Mutating an antibody Fv against an archease

The target, archease from Chloroflexota: MGFNEIKHTADWALLIWGENIETLFKEAARGMYALMSAQSSQTPRRIYEFSTYQTNLESQLVSFLSELLYCTEQEELIFDSFYFKLSDGGFAVKMEGSNITSIQRQIKAVTFHNLEIKQSNQGYQVEIVFDV

The starting Fv, with each chain numbered sequentially: VH: EVQLQQSGPELVQPGASVKISCKTSGYDLFYFIVHWVKQSHGKSLEWIGGIDEDSGQASYKQSFKDKATLTVDKSSSTAYMELNSLTSEDSAVYYCATGSAVYWGQGTLVTVSA VL: DILLTQSPAILSVSPGERVSFSCRASQSIGTRLHWFQQRINGSPRLLIEYASLSMSGIPSRFSGSGSGTDFTLTINSVESEDIADYYCQQPGPNRFTFGSGTKLEIK

Backbone model:
Amino acid sequence: MGFNEIKHTADWALLIWGENIETLFKEAARGMYALMSAQSSQTPRRIYEFSTYQTNLESQLVSFLSELLYCTEQEELIFDSFYFKLSDGGFAVKMEGSNITSIQRQIKAVTFHNLEIKQSNQGYQVEIVFDV
Amino acid sequence: EVQLQQSGPELVQPGASVKISCKTSGYDLFYFIVHWVKQSHGKSLEWIGGIDEDSGQASYKQSFKDKATLTVDKSSSTAYMELNSLTSEDSAVYYCATGSAVYWGQGTLVTVSA
Amino acid sequence: DILLTQSPAILSVSPGERVSFSCRASQSIGTRLHWFQQRINGSPRLLIEYASLSMSGIPSRFSGSGSGTDFTLTINSVESEDIADYYCQQPGPNRFTFGSGTKLEIK
Repeated sequence: MGFNEIKHTADWALLIWGENIETLFKEAARGMYALMSAQSSQTPRRIYEFSTYQTNLESQLVSFLSELLYCTEQEELIFDSFYFKLSDGGFAVKMEGSNITSIQRQIKAVTFHNLEIKQSNQGYQVEIVFDV
Repeated sequence: EVQLQQSGPELVQPGASVKISCKTSGYDLFYFIVHWVKQSHGKSLEWIGGIDEDSGQASYKQSFKDKATLTVDKSSSTAYMELNSLTSEDSAVYYCATGSAVYWGQGTLVTVSA
Repeated sequence: DILLTQSPAILSVSPGERVSFSCRASQSIGTRLHWFQQRINGSPRLLIEYASLSMSGIPSRFSGSGSGTDFTLTINSVESEDIADYYCQQPGPNRFTFGSGTKLEIK
């Protein structure tokens, strides 16, 4: 599992990989926060449940990361703990985090630009492009 | 399917307390917060608060923090809301909801009468 | 805090008519708006998530649209079973706020 920033254009992008979809989504969240240089107070802890009934994996990923961006912008929250439940009818995640103390780079949106979750015998991989 | 079964209607006197239950049944996987919502007759839905079923950590809308107390019993998959110091303004139907408000209980009517 | 303003308070239409429900947010919320139906003596039912995504089992006559501050729920051809109150709701941490609702009546 992991992520790396891709520096081949003026766009902000990440390469994310994980052995399963849950790990892939968790690393995508961690990578996005790392691009933003986001820091938190660690306490008090906030718990939030997010779900979507979309079944397409790429749509689920965009919705999930977009919800995290919304929480950062509107609620001043970032999350560091994720418990996923996946089903044929959608996905849900219980998230735990705290208030931001600093953020150095803004992300405007998560894009669908060339978004494709690729599966191999070693797990899942995706390149995510952000609008800044 | 997830189902939420609430306790039955309550007729209570002003100044009393009432405790409403919400039992969740269905899938074995748990990842959700139980929310509580008030609906006075002919009025909109008003969020009271939510409680994490696993940790018992609760959050409240500011106007309800001195009125409502949320608890859970993990062993019975039951969430509770206690309303204290009841007045006629507390007469309402109270709902529990989970799964990001996809699953709702049937509602519990609380009537506070003199 | 974000306010959700629904208008009108009452819609009265004939069967088969097209009807639209309006919800306005006090500031931009992107597409983070849900629509609920509540029939008399019933619990709320989620119809549309994230402004435009229909839940499984919802009749195709229901659709949602909008982004930013202005959102619309539409019933293309109203049926008698659609008599209900309709609420918009913003999801999120500490944002379980419902609009005031619009009552749909059938003439």

The site spanned the target's strand from I47 to T52, the loop at Y53 and Q54, neighbouring strands bearing K85 and K94, and a helix presenting E67 and Y70. The heavy chain lay mainly against the strands, and the light chain reached from the loop to the helix. All structures and binding changes came from computer prediction, not from laboratory measurement.

Where light-chain R95T was made in CDR-L3, predicted affinity was preserved. Arginine had formed a salt bridge with target E75, while threonine made no stable contact. That bridge appeared dispensable, but the starting design remained the parent sequence.

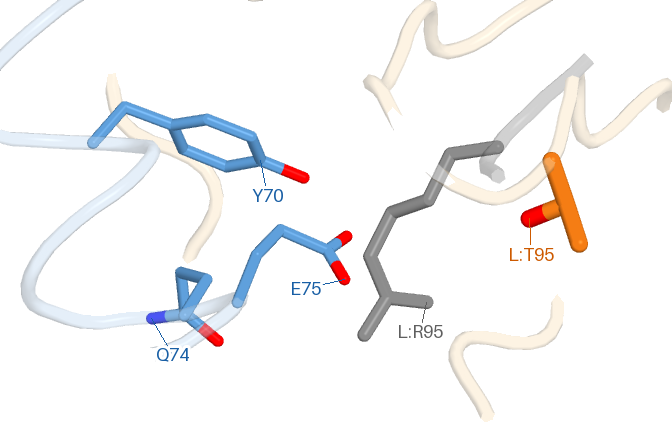
Light-chain R95T near target Y70, Q74 and E75, with the old side chain gray, the new one orange and target residues blue. Dashes in these pictures mark polar contacts in a single prediction; a bond that most other predictions lack is treated as absent in the text.

The variant with heavy-chain L29M, F32Y and D52S underperformed the parent sequence in the model. In CDR-H1, positions 29 and 32 lost their packing against target K85 and E49, respectively. In CDR-H2, serine replaced the salt bridge to target K94 with a hydrogen bond. Any of these losses could have contributed.

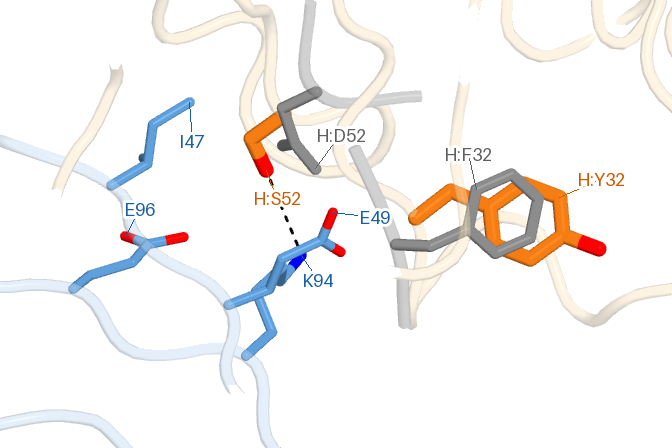
Heavy-chain F32Y and D52S near target I47, E49 and K94.

Modelling heavy-chain F30L suggested unchanged binding. Phenylalanine had only grazed target K85, whereas leucine rested against K85, L86, S87 and G90. Packing was lost elsewhere, including that of heavy-chain L29, which may have offset the gain.

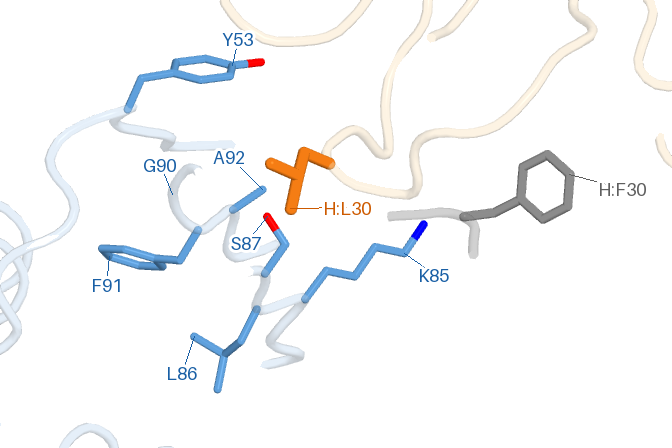
Heavy-chain F30L near target K85, L86, S87 and G90, with the old binder laid onto the new pose.

With heavy-chain Y31N, predicted affinity held steady. Tyrosine had just brushed target E49 and K85, and asparagine made no lasting contact, so the ring seemed to contribute little.

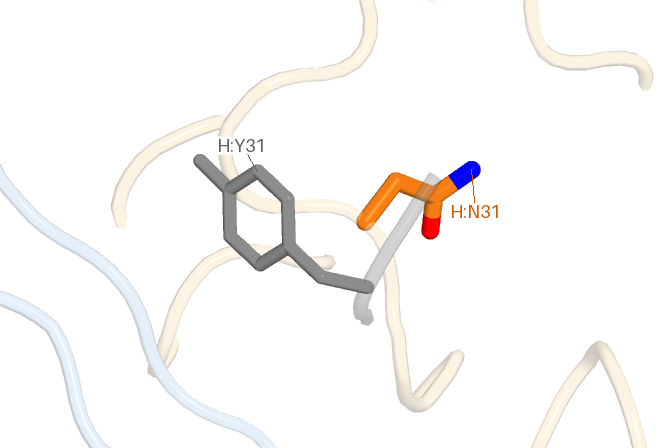
Heavy-chain Y31N, with the old binder laid onto the new pose and no target residue close enough to draw.

The heavy-chain S55F variant was predicted to bind less well than the parent sequence. This CDR-H2 serine had lain at the fringe of target I47, and phenylalanine found no stable partner. The contacts did not explain the decline.

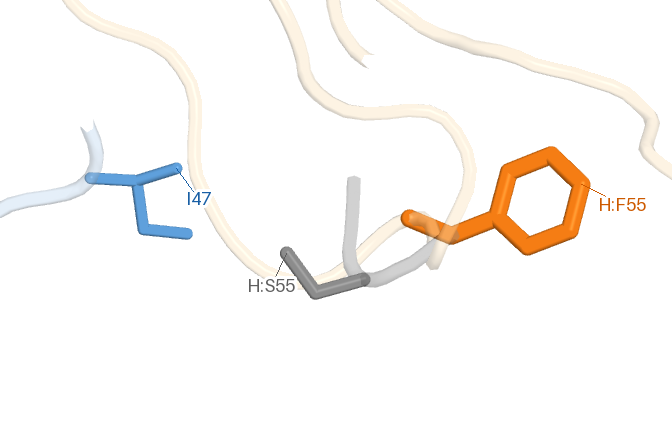
Heavy-chain S55F near target I47.

Modelling heavy-chain Y31N and G99S with light-chain P93A suggested much poorer binding. The CDR-L3 proline had nestled among target Y48, C71, E75 and L77, but alanine reached only Y48. In CDR-H3, serine lost glycine's faint contacts with target E49, S51 and Y53. Since Y31N alone had been neutral, suspicion fell on the other two mutations.

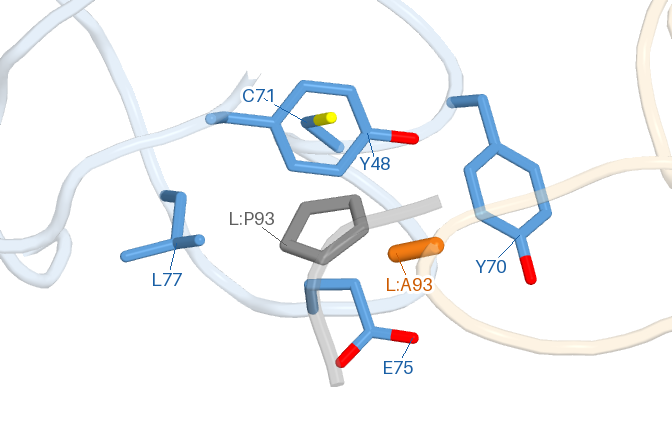
Light-chain P93A near target Y48, C71, E75 and L77.

Where heavy-chain Y31L and I33A were combined with light-chain I29A, predicted affinity fell sharply. Isoleucine 33 had packed against target I47 and Y48 and made a backbone hydrogen bond to E49, while alanine merely skimmed E49. The other two positions had little contact before or after. Lost support along the strand was a plausible cause, though no variant isolated it.

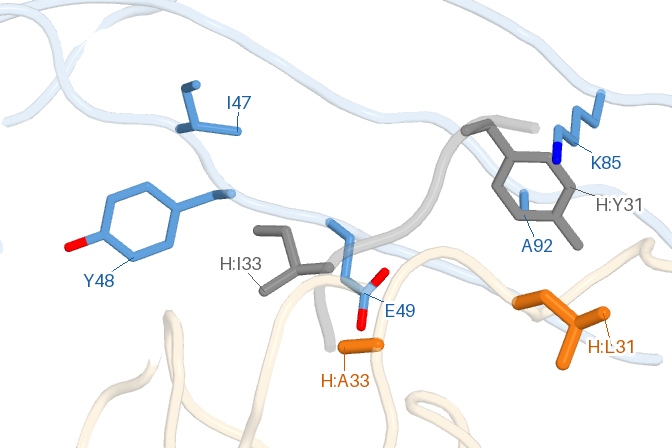
Heavy-chain I33A and Y31L near target I47, Y48, E49 and K85.

The heavy-chain F32W variant matched the parent sequence in predicted binding. Phenylalanine had leaned on target E49. The larger tryptophan also covered Y83, K85, A92, V93 and K94, and its backbone hydrogen-bonded to E49. A broader footprint thus did not guarantee a gain, and the starting design was still the parent sequence.

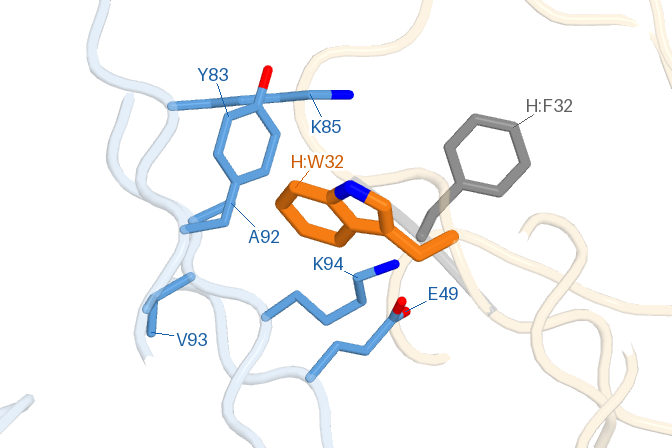
Heavy-chain F32W near target E49, Y83, K85 and K94.

Modelling light-chain Y50W in CDR-L2 suggested better binding. Both residues packed against target F50 and hydrogen-bonded to the backbone of S51, so the contacts alone did not explain the gain. The larger indole may have fitted this aromatic patch more closely while still donating a hydrogen bond. This variant became the parent sequence.

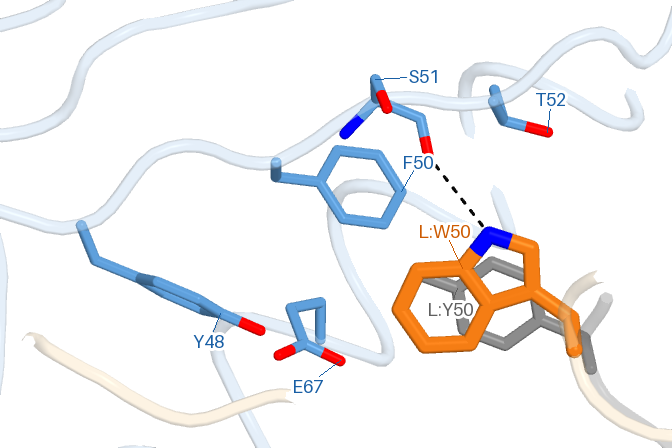
Light-chain Y50W near target F50, S51 and E67.

When heavy-chain Y31K was added, predicted affinity stayed level. Lysine lost tyrosine's marginal contacts and formed no salt bridge with nearby target E49. As with asparagine, the side chain here seemed to matter little, and the mutation was not kept.

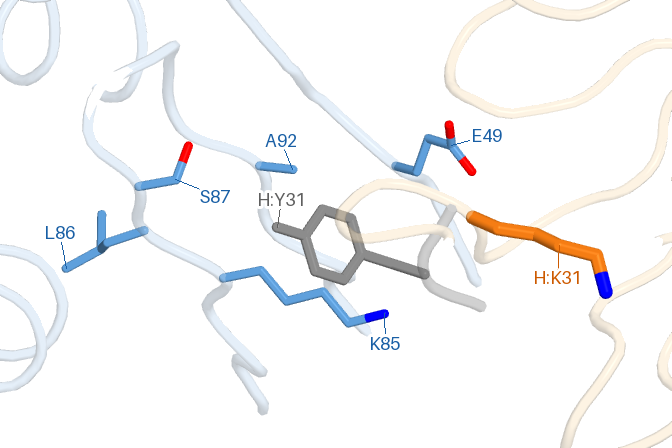
Heavy-chain Y31K near target E49 and K85.

The heavy-chain S100I variant was computed to match the parent sequence. In CDR-H3, a hydrogen bond to target S51 gave way to packing against Y53. The exchange of a polar contact for a hydrophobic one apparently came out even, and serine stayed.

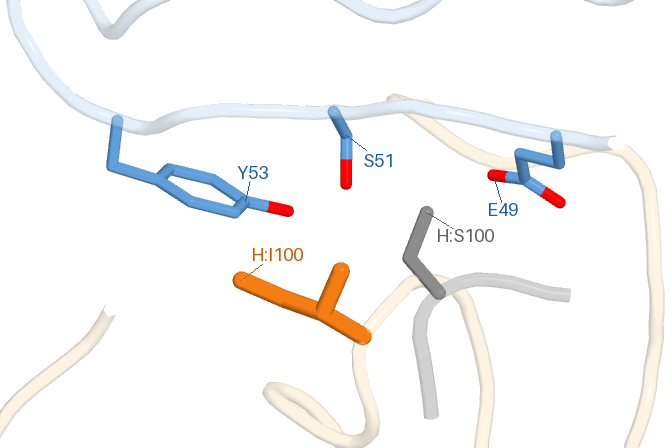
Heavy-chain S100I near target S51 and Y53.

Modelling heavy-chain I33L and Y103G with light-chain R32S suggested much better binding. Leucine kept the backbone hydrogen bond to target E49 and packed against that residue instead of I47. Glycine gave up a glancing contact with target Y53, which heavy-chain S100 now packed against and hydrogen-bonded. In CDR-L1, serine replaced the salt bridge to target E67 with a hydrogen bond and still lay against Y70. Smaller side chains may have let the Fv settle differently, but no mutation could be credited alone. All three entered the parent sequence.

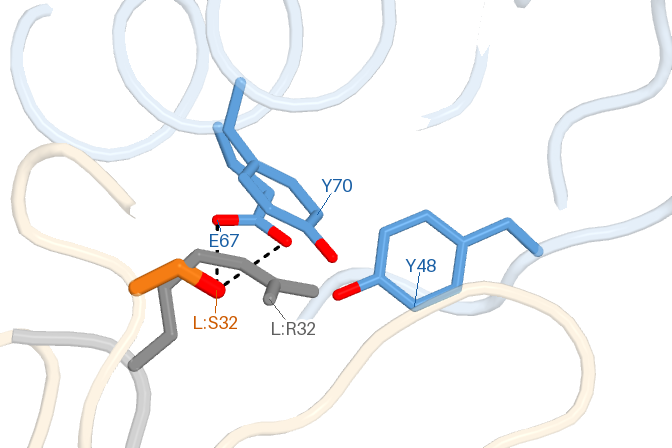
Light-chain R32S near target Y48, E67 and Y70.

Where heavy-chain F30Y joined light-chain I29M and R95Y, predicted affinity slipped. In this parent sequence, F30 sat among target Y53, K85, S87 and G89 to A92, but tyrosine retained only Y53 and S87, perhaps because its hydroxyl fitted poorly. Methionine kept the packing on target Y70, and Y95 traded the E75 bridge for contacts with I47 and Y48. Losing that bridge had been tolerated earlier, making position 30 a likelier, though unproven, cause.

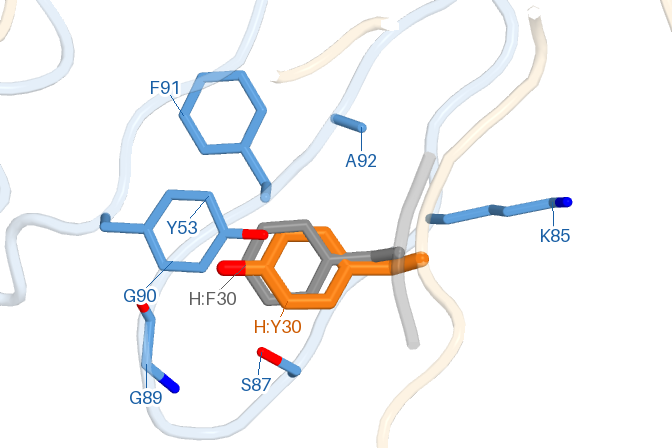
Heavy-chain F30Y near target Y53, K85, S87 and A92.

The variant with heavy-chain F30N and D52N and light-chain S28T fell far below the parent sequence in predicted binding. The small, polar N30 left the patch that phenylalanine had filled. N52 hydrogen-bonded to target E49 instead of pairing with K94, and T28 lost a backbone hydrogen bond to target Q74. Heavy-chain Y31 and F32 also lost backbone bonds, suggesting that CDR-H1 had shifted.

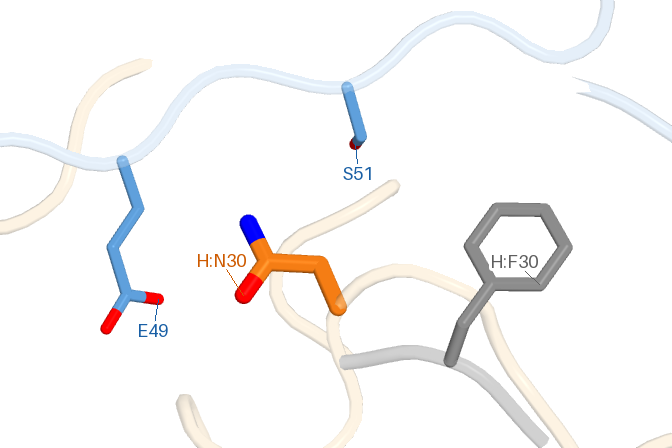
Heavy-chain F30N near target E49 and S51, with the old binder laid onto the new pose.

Modelling heavy-chain G99E with light-chain S28Q and S54Y suggested much poorer binding. Glutamate pressed against target E49, F50 and S51, where glycine had hardly reached E49, and heavy-chain F32 and L33 lost their backbone bonds to that residue. Crowding and like-charge repulsion were plausible causes. Q28 kept its backbone bond to target Q74, but Y54 lost one to target Q54, which may also have counted.

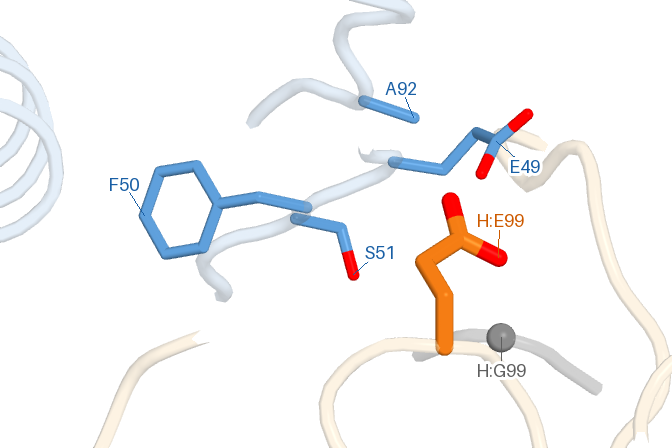
Heavy-chain G99E near target E49, F50 and S51.

The best design carried heavy-chain I33L and Y103G with light-chain R32S and Y50W, and was predicted to bind far better than the start.

Its sequence: VH: EVQLQQSGPELVQPGASVKISCKTSGYDLFYFLVHWVKQSHGKSLEWIGGIDEDSGQASYKQSFKDKATLTVDKSSSTAYMELNSLTSEDSAVYYCATGSAVGWGQGTLVTVSA VL: DILLTQSPAILSVSPGERVSFSCRASQSIGTSLHWFQQRINGSPRLLIEWASLSMSGIPSRFSGSGSGTDFTLTINSVESEDIADYYCQQPGPNRFTFGSGTKLEIK

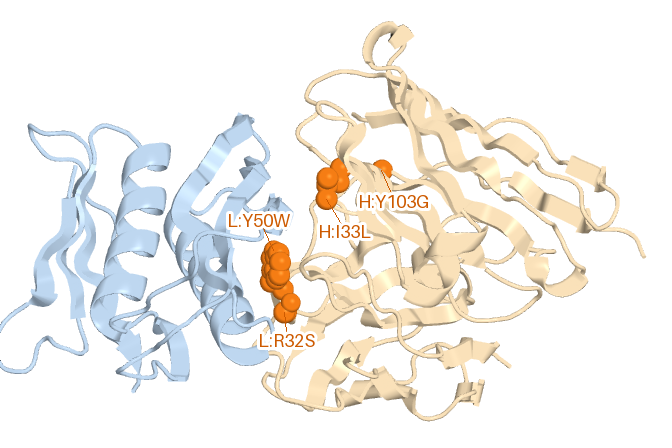
The final complex, with the target pale blue, the binder pale orange and side chains that differ from the start as orange spheres.

Against this target, the predictions favored hydrophobic side chains along the strands: heavy-chain F30 near target K85 and A92, and an aromatic residue at heavy-chain 32 with leucine at 33, both backbone-bonded to target E49. The clearest single preference was light-chain W50 against target F50. The favored design also placed heavy-chain S100 and V102 on target Y53, paired heavy-chain D52 with target K94, set light-chain S32 against target E67 and Y70, and tucked light-chain P93 beside target Y48.

Heavy-chain 31 and light-chain 95 each tolerated substitution. The predictions disfavored phenylalanine at heavy-chain 55. Less certainly, since these changes came in combinations, they argued against polar groups at heavy-chain 30, alanine at heavy-chain 33 or light-chain 93, removing the charge of heavy-chain D52, and enlarging heavy-chain G99, particularly with an acid beside target E49.